# Reviewing a nanobody interface on RepC

A phenylalanine on a helix lies at the heart of this site on RepC, a replication initiation protein from Rhizobium. Acidic residues sit beside it, with further helical surface and a proline-bearing loop nearby. All structures here are computed, so every binding effect is a prediction and none is a measurement.

Target sequence, possibly a single domain: SLNAGDLGTACPDAMEFIGDVRSDRDLIMGVSRMRGAFGVSASGWEEATREIGALCASATLVYVVQMQTRPAPGSDPIKNAGGYFRAMVRLIKAGQVDLPREIFKMKTVHL

Starting nanobody: DVQLQASGGGSVQAGGSLRLSCVASQNISDNTIMGWYRQVPGSQRERVALIWQGIVTYAGSVEGRFTISRDNAKNSIYLQMNNLKPEDSAVYYCRARNYGDYWGQGTQVTVSS

The predicted pose of the binder on its target:
């Protein structure tokens, strides 16, 4: 499942930029406020929340920002966060990416 | 390895200003998260300000008073601290994060009433 606690462990760099997050509602509000700075347009954000829900869209953007700051070893940094975000939303909607599982994998890397 | 050298601390009366500097030993990029943390004895280090690709965030207690900036040509970040208060007294550490996690040695800031 997706929640702010799991994201804090898996995506610590991205979550520090969002600020103090004590609930899933705080996460959604904080990410929505910051989405423009991370390169996601208002229309892109609205579409994402409509397609996969506000919590999942928020978690997706946090994940993308985390991968942009600390890409996997041997991988190039993500340079176009907005484009990558839209691609991830499409894959999640299509069932081709299991975001909770990807976040869980990130947690175990940091433990 | 990246080595970080922090400077600019000192003693100042409440209401005063200080500017901290942190110089990295190697080129830093906008994709490196840079920032300032502070610690008083007996407490954990707390985030003061972060900068990444021009995006900044601040601890609530310093927002509006402190400004972080980055000069990639000088491999440096800065913290402009205005309207200082006694509760801002701490050792201030700079930090750089990319594939590694690097800390400076810290610089003492003391704000007297």
């Amino acid at each position: 499942s997706l929640n702010a606690g799991d994201l804090g462990t898996a995506c610590p760099d991205a979550m520090e930029f969002i600020g103090d997050v004590r609930s899933d509602r705080d996460l959604i509000m904080g990410v929505s406020r910051m989405r423009g700075a991370f390169g996601v347009s208002a229309s892109g954000w609205e579409e994402a929340t409509r397609e996969i829900g506000a919590l999942c869209a928020s978690a997706t953007l946090v994940y993308v920002v985390q991968m942009q700051t600390r890409p996997a070893p041997g991988s190039d940094p993500i340079k176009n966060a907005g484009g990558y975000f839209r691609a991830m939303v499409r894959l999640i909607k299509a069932g081709q990416v299991d975001l909770p599982r990807e976040i869980f994998k990130m947690k175990t890397v940091h433990l | 390895d990246v080595q970080l050298q922090a400077s600019g601390g000192g003693s100042v009366q409440a209401g005063g200003s200080l500017r901290l500097s942190c110089v990295a030993s190697q080129n830093i990029s906008d994709n490196t998260i840079m920032g300032w943390y502070r610690q008083v004895p007996g407490s954990q280090r707390e985030r003061v300000a972060l900068i990444w690709q021009g995006i900044v965030t601040y601890a609530g207690s310093v927002e509006g008073r402190f400004t972080i900036s980055r000069d990639n040509a000088k491999n440096s970040i800065y913290l402009q601290m205005n309207n200082l208060k006694p509760e801002d007294s701490a050792v201030y550490y700079c930090r750089a994060r990319n594939y590694g996690d690097y800390w400076g040695q810290g610089t003492q800031v003391t704000v007297s009433s």

Numbering runs sequentially along each chain and follows no antibody scheme. Residues belong to the nanobody unless assigned to the target.

The phenylalanine is RepC Phe17, initially surrounded by Ile33 of CDR1 and by Leu50, Trp52, Ile55 and Thr57 of CDR2. Framework Tyr37 hydrogen-bonds to target Glu16, while Arg97 of CDR3 pairs with target Asp13 and Glu16. Each mutant is made from the best design so far, the incumbent, and judged against it.

## 1. Positions 57 and 99

The first mutant has isoleucine in place of Thr57, which rests against target Phe17, and tryptophan in place of Tyr99, a CDR3 residue that grazes target Pro71. It scores below the starting design, which stays the incumbent.

Ile57 still meets target Phe17, and Trp99 covers target Pro71 and Pro73. The wider contact does not explain the decline, and either replacement could be responsible.

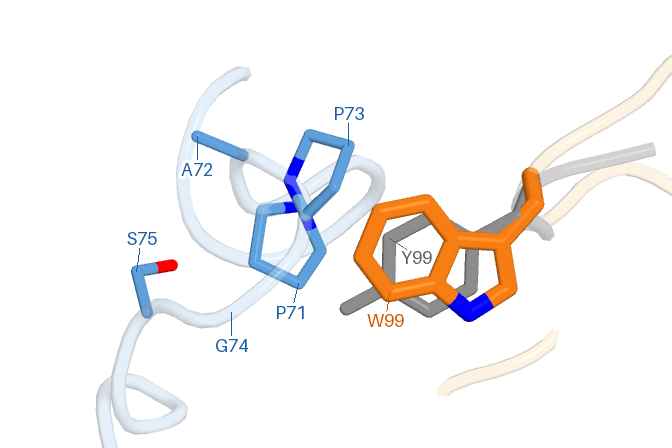
Tryptophan in place of Tyr99 beside target Pro71 to Ser75, with the old side chain gray, the new one orange and target residues blue. Each close-up shows one of several predicted models, with close polar atoms joined by dashes; some don't hold up in repeat predictions, and the text doesn't count them.

## 2. Positions 55 and 97

Valine goes in place of Ile55, which touches target Phe17, Ala37 and Phe38, and glutamine in place of Arg97, which forms salt bridges with target Asp13 and Glu16 but lies near target Arg70. The modelled interface improves, and both replacements carry forward.

Val55 sits against target Phe17 and Met34, and Gln97 hydrogen-bonds to target Asp13. Elsewhere, Asn31 gains a backbone hydrogen bond to target Thr69, Ile33 loses touch with that residue, and Trp52 trades target Gln68 for Ala14. Less repulsion from target Arg70 and a better fit at position 55 may both contribute.

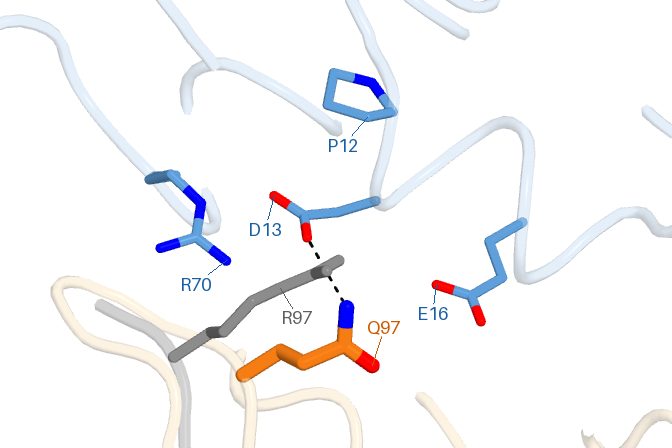
Glutamine in place of Arg97, with target Pro12, Asp13, Glu16 and Arg70.

## 3. Position 99

Here isoleucine stands in place of Tyr99, which now lies against target Pro71. This is predicted to weaken binding sharply, and the mutant is dropped.

No reliable complex emerges. Aromatic rings stack well on proline, so a branched aliphatic side chain may be a poor substitute.

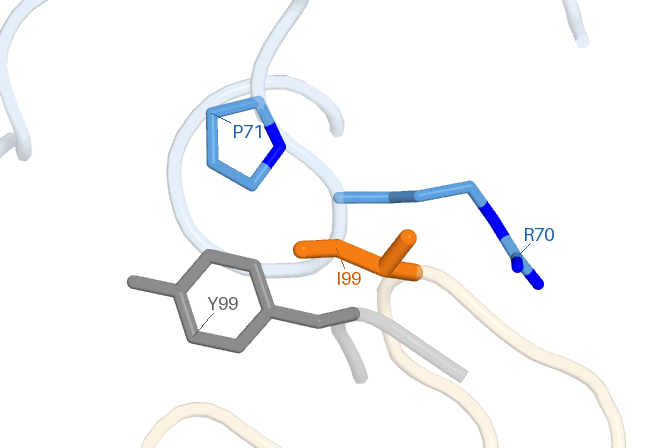
Isoleucine in place of Tyr99, near target Arg70 and Pro71.

## 4. Positions 33, 56 and 99

This mutant combines leucine in place of Ile33, arginine in place of Val56 and valine in place of Tyr99. The old residues respectively contact target Asp13, brush target Phe17 and lean on target Pro71. It scores far below the incumbent.

Its placement on RepC is uncertain. Losing the ring at position 99 is a plausible cause, given mutant 3, though the other replacements may add to it.

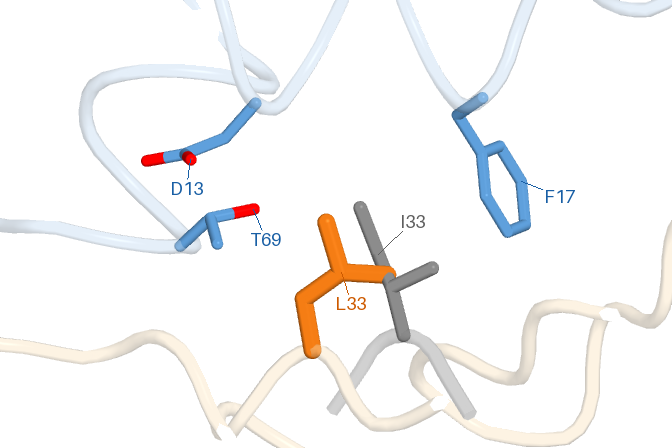
Leucine in place of Ile33, with target Asp13, Phe17 and Thr69.

## 5. Positions 31 and 98

Tyrosine comes in place of Asn31 in CDR1, and tryptophan in place of Asn98 in CDR3. Asn31 touches target Gln68 and makes a backbone hydrogen bond to target Thr69; Asn98 makes one to target Arg70. The modelled interface deteriorates severely.

There is no dependable structure to inspect. Large rings might disturb the loop shapes that present those backbones.

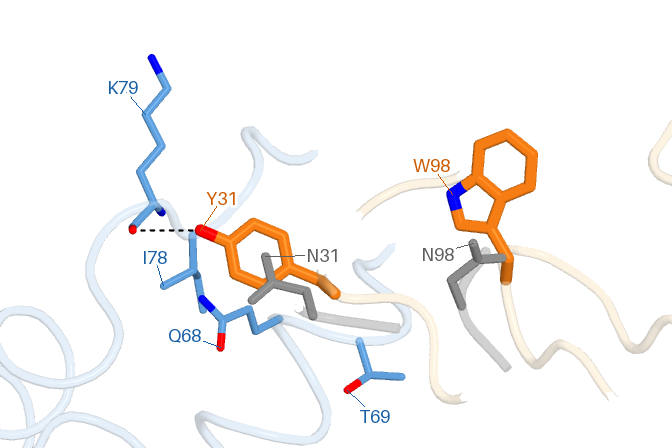
Tyrosine in place of Asn31 and tryptophan in place of Asn98, with target Gln68, Thr69, Ile78 and Lys79.

## 6. Position 98

The only replacement is aspartate in place of Asn98, whose backbone bonds to target Arg70. The mutant scores far below the incumbent and has no convincing binding mode.

Aspartate could in principle keep a backbone bond, so that contact does not explain the loss. The new charge may alter how CDR3 lies beside the acidic helix.

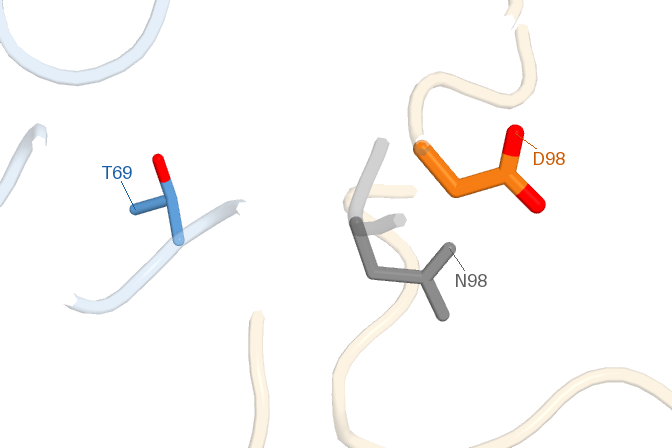
Aspartate in place of Asn98, beside target Thr69.

## 7. Positions 50, 57 and 95

Isoleucine goes in place of both Leu50 and Thr57, and lysine in place of Arg95 in CDR3. Leu50 and Thr57 touch target Phe17, Thr57 also hydrogen-bonds to its backbone, and Arg95 forms a salt bridge with target Glu16. Together they are predicted to weaken binding greatly.

The new contacts cannot be trusted. Isoleucine lacks threonine's hydroxyl and lysine has less reach than arginine, so small chemical changes may be adding up.

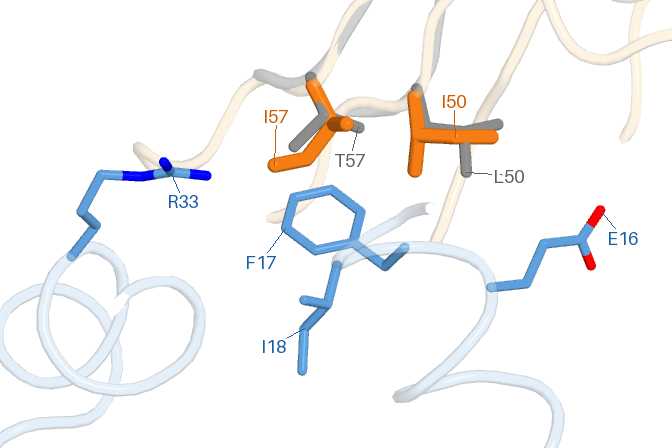
Isoleucine in place of Thr57 and Leu50, laid onto the earlier design's pose, with target Glu16, Phe17, Ile18 and Arg33.

## 8. Positions 57 and 95

Tryptophan in place of Thr57 accompanies asparagine in place of Arg95. The old side chains bond to the backbone of target Phe17 and to target Glu16, respectively. This pair scores far below the incumbent.

The nanobody finds no clear position. Loss of the hydroxyl, loss of the charge and crowding by the indole are all possible reasons.

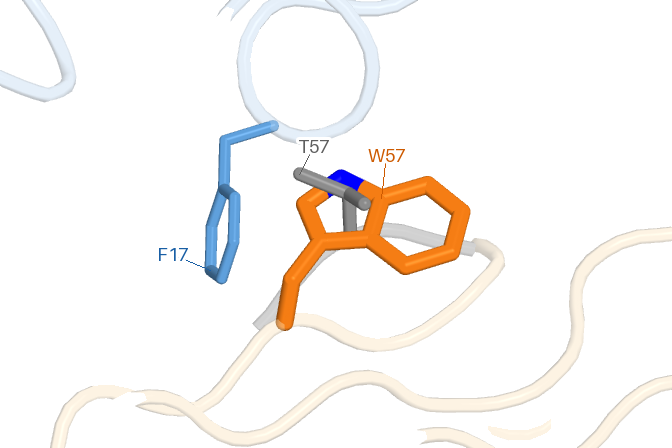
Tryptophan in place of Thr57, next to target Phe17.

## 9. Position 53

In CDR2, aspartate comes in place of Gln53, which lies against target Phe38. The modelled interface deteriorates badly, leaving no credible arrangement.

A short, charged side chain probably pays heavily for shedding water beside this hydrophobic surface.

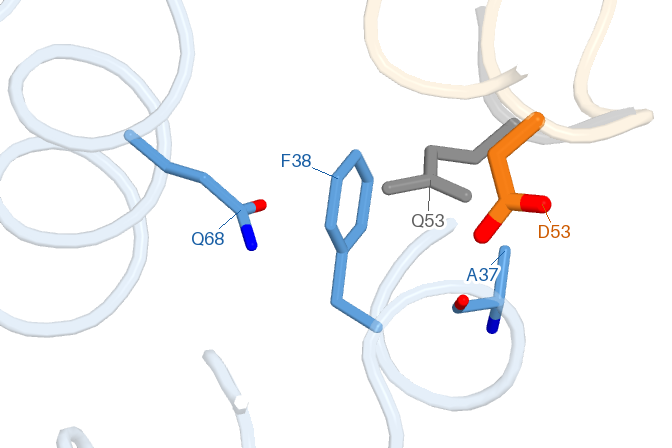
Aspartate in place of Gln53, laid onto the earlier design's pose, with target Ala37, Phe38 and Gln68.

## 10. Positions 55 and 57

This mutant has threonine in place of Val55, which touches target Phe17 and Met34, and valine in place of Thr57, which touches and hydrogen-bonds to target Phe17. The exchange is predicted to weaken binding drastically.

The complex is too uncertain to read. Since the shapes hardly change, polarity is the likely issue: a hydroxyl leaves its partner and another appears at a greasy contact.

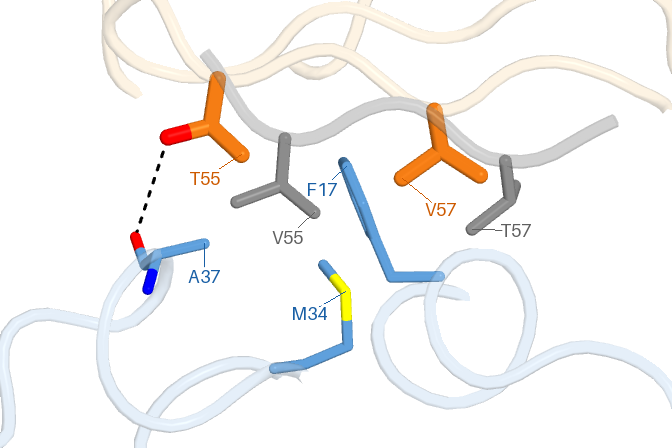
Threonine in place of Val55 and valine in place of Thr57, with target Phe17, Met34 and Ala37.

## 11. Position 55

Isoleucine returns in place of Val55, the neighbour of target Phe17 and Met34. The mutant scores far below the incumbent and cannot be placed with confidence.

With Gln97 present, valine is therefore preferred to isoleucine. The contacts do not explain so large a drop, because the starting design accommodates isoleucine here.

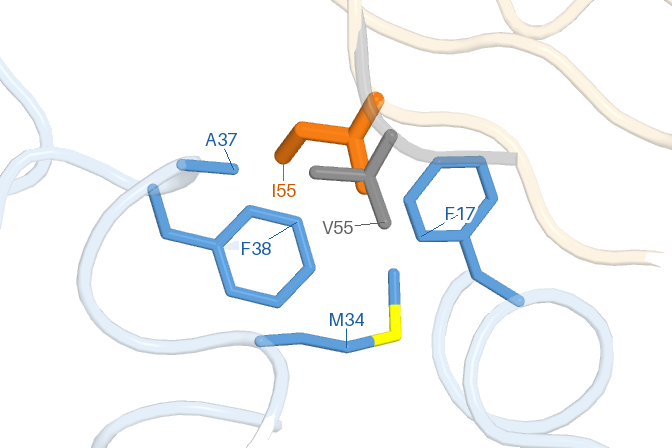
Isoleucine in place of Val55, among target Phe17, Met34, Ala37 and Phe38.

## 12. Position 53

Phenylalanine stands in place of Gln53, which contacts target Phe38. A steep deterioration of the modelled interface follows, with no settled geometry.

The ring may be too bulky or rigid. Taken with mutant 9, this suggests that the position suits a flexible, neutral side chain.

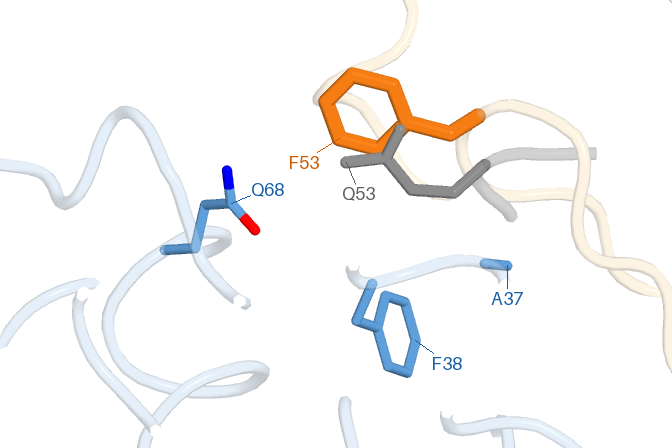
Phenylalanine in place of Gln53, with target Ala37, Phe38 and Gln68.

## 13. Positions 56, 98 and 100

The replacements are tyrosine in place of Val56, aspartate in place of Asn98 and glutamate in place of Gly100. Val56 skims target Phe17, while target Arg70 bonds to the Asn98 backbone and just meets Gly100. The combination scores far below the incumbent.

No trustworthy complex results. Asp98 causes a large loss on its own and could account for this one; a further acid near target Arg70 brings no rescue.

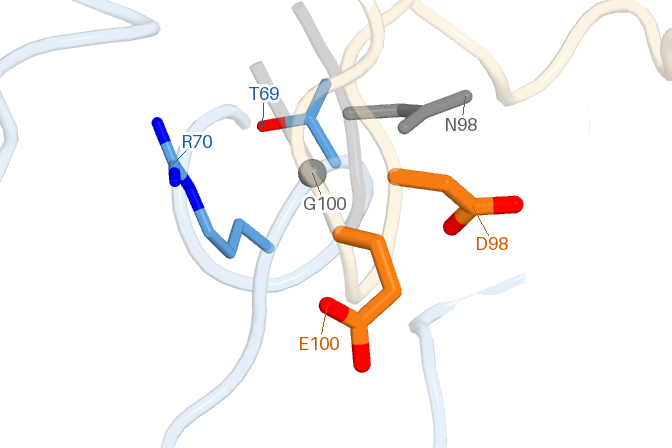
Aspartate in place of Asn98 and glutamate in place of Gly100, with target Thr69 and Arg70.

## 14. Position 55

Leucine goes in place of Val55, which rests on target Phe17 and Met34. This is predicted to strengthen binding, and the mutant becomes the incumbent.

Leu55 keeps both neighbours and also reaches target Ala37. Isoleucine is the same size yet fares poorly in this background, so shape probably matters: leucine branches farther from the backbone and may settle into the patch more easily.

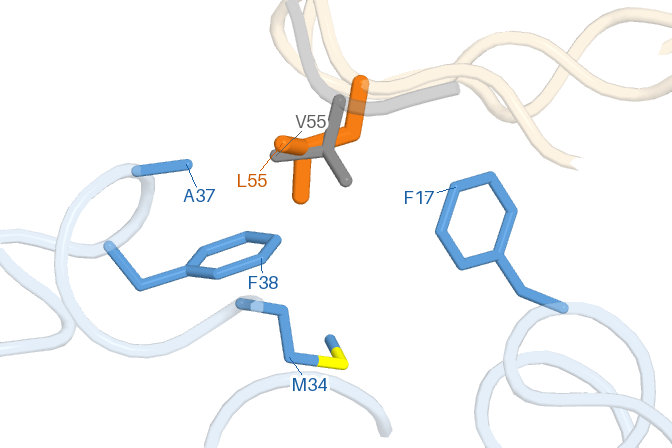
Leucine in place of Val55, among target Phe17, Met34, Ala37 and Phe38.

## 15. Positions 55, 95 and 99

This mutant carries tyrosine in place of Leu55, histidine in place of Arg95 and tryptophan in place of Tyr99. Leu55 contacts target Phe17, Met34 and Ala37, Arg95 pairs with target Glu16, and Tyr99 meets target Pro71. The modelled interface deteriorates greatly.

The binding mode is unresolved. Tyrosine may overfill the patch, and a short, mostly neutral histidine is unlikely to keep the salt bridge, but the three effects cannot be separated.

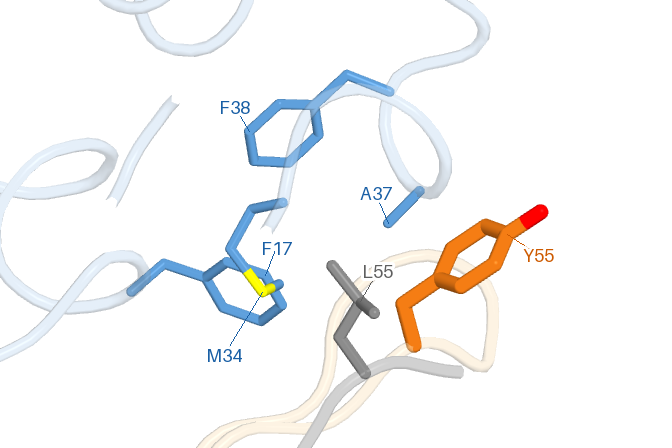
Tyrosine in place of Leu55, with target Phe17, Met34, Ala37 and Phe38.

## 16. Positions 55, 95 and 100

Isoleucine comes in place of both Leu55 and Arg95, with lysine in place of Gly100. Leu55 covers target Phe17, Met34 and Ala37, Arg95 bridges to target Glu16, and the Gly100 backbone now bonds to target Arg70. The mutant scores far below the incumbent.

Ile55 exchanges target Met34 for Phe38, Ile95 has no consistent partner, and Lys100 only brushes target Arg70. Tyr37 also loses target Glu16, although framework Arg47 gains a salt bridge to it. Disruption around that glutamate plausibly compounds a poorer fit at position 55.

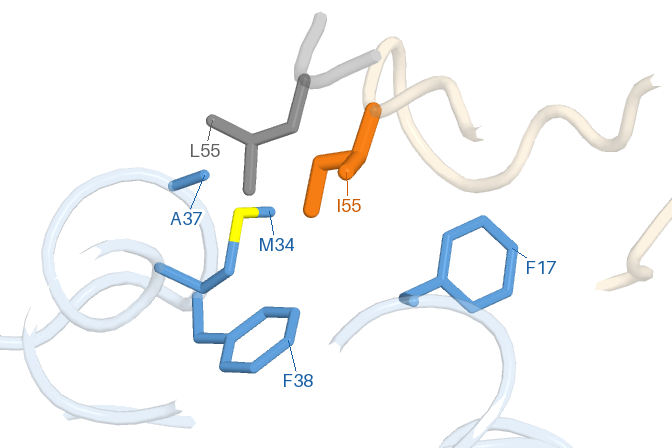
Isoleucine in place of Leu55, with target Phe17, Met34, Ala37 and Phe38.

## 17. Positions 33, 56 and 97

Leucine in place of Ile33 joins proline in place of Val56 and alanine in place of Gln97. Ile33 touches target Asp13, Gln97 hydrogen-bonds to it, and Val56 grazes target Phe17. The mutant scores above the incumbent, and all three replacements are kept.

Leu33 stays against target Asp13, and Pro56 makes no lasting contact. Ala97 lies against target Arg70 and forms a backbone hydrogen bond to target Thr69. Arg95 gains a salt bridge to target Asp13 and Gln53 reaches target Ala37, while Asn98 loses its bond to target Arg70. A small residue at 97 may make room for Arg95, and proline may stiffen CDR2, but no single replacement can take the credit.

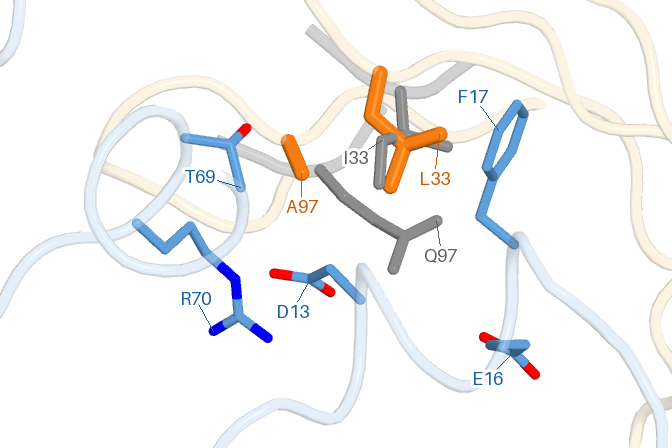
Alanine in place of Gln97 and leucine in place of Ile33, with target Asp13, Glu16, Phe17, Thr69 and Arg70.

## 18. Position 50

Aspartate goes in place of Leu50, which sits against target Glu16 and Phe17. The replacement is predicted to weaken binding severely and is discarded.

The nanobody shifts, and Asp50 holds no stable contact. Ala97 leaves target Arg70, and Tyr99 loses its backbone hydrogen bond with target Thr69. The carboxylate probably repels target Glu16 while depriving target Phe17 of hydrophobic cover.

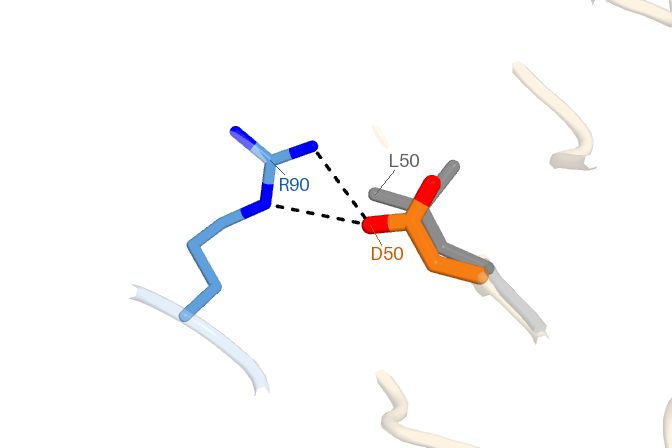
Aspartate in place of Leu50, with the old binder laid onto the new pose and target Arg90 drawn.

## The resulting design

Mutant 17 is the best overall. It scores far above the start, and its predicted interface is confident. Relative to the start, it has leucine in place of both Ile33 and Ile55, proline in place of Val56 and alanine in place of Arg97.

Final nanobody: DVQLQASGGGSVQAGGSLRLSCVASQNISDNTLMGWYRQVPGSQRERVALIWQGLPTYAGSVEGRFTISRDNAKNSIYLQMNNLKPEDSAVYYCRAANYGDYWGQGTQVTVSS

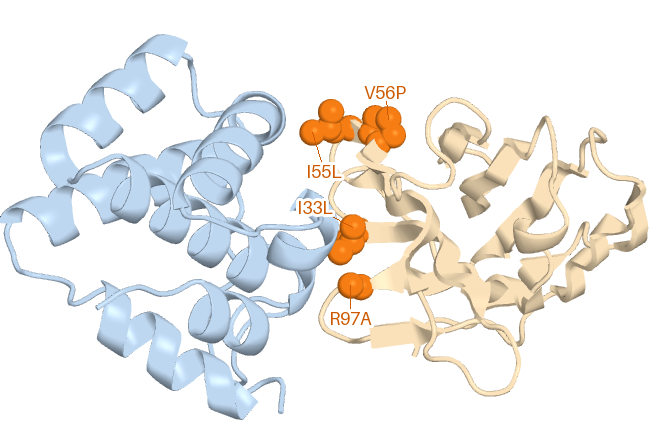
The whole final complex, with RepC pale blue, the nanobody pale orange and side chains that differ from the start as orange spheres.

## What RepC asks of a binder

The predictions favor closely fitted hydrophobic cover for target Phe17 and its neighbours, supplied by Leu50, Trp52 and Leu55. Leucine is the best residue tried at 55, while the case for Trp52 rests on contacts alone. Bordering this patch, they favor neutral Gln53 and apparently the hydroxyl of Thr57, although position 57 is never varied alone.

At target Asp13 and Glu16, the favored arrangement uses Arg95 for charge pairing, supported by Leu33, Tyr37 and Arg47. Every mutant that replaces Arg95 scores far lower, though each carries other replacements. Along target Thr69 to Pro71, the best model uses backbone hydrogen bonds and a small, uncharged residue at 97, and retains Asn98 and the ring of Tyr99.

The predictions argue against aspartate at 50, 53 or 98, phenylalanine at 53, isoleucine at 55 and branched aliphatic residues at 99. No mutant introducing a new aromatic side chain scores above its incumbent, so on this surface the models favor fit over added bulk.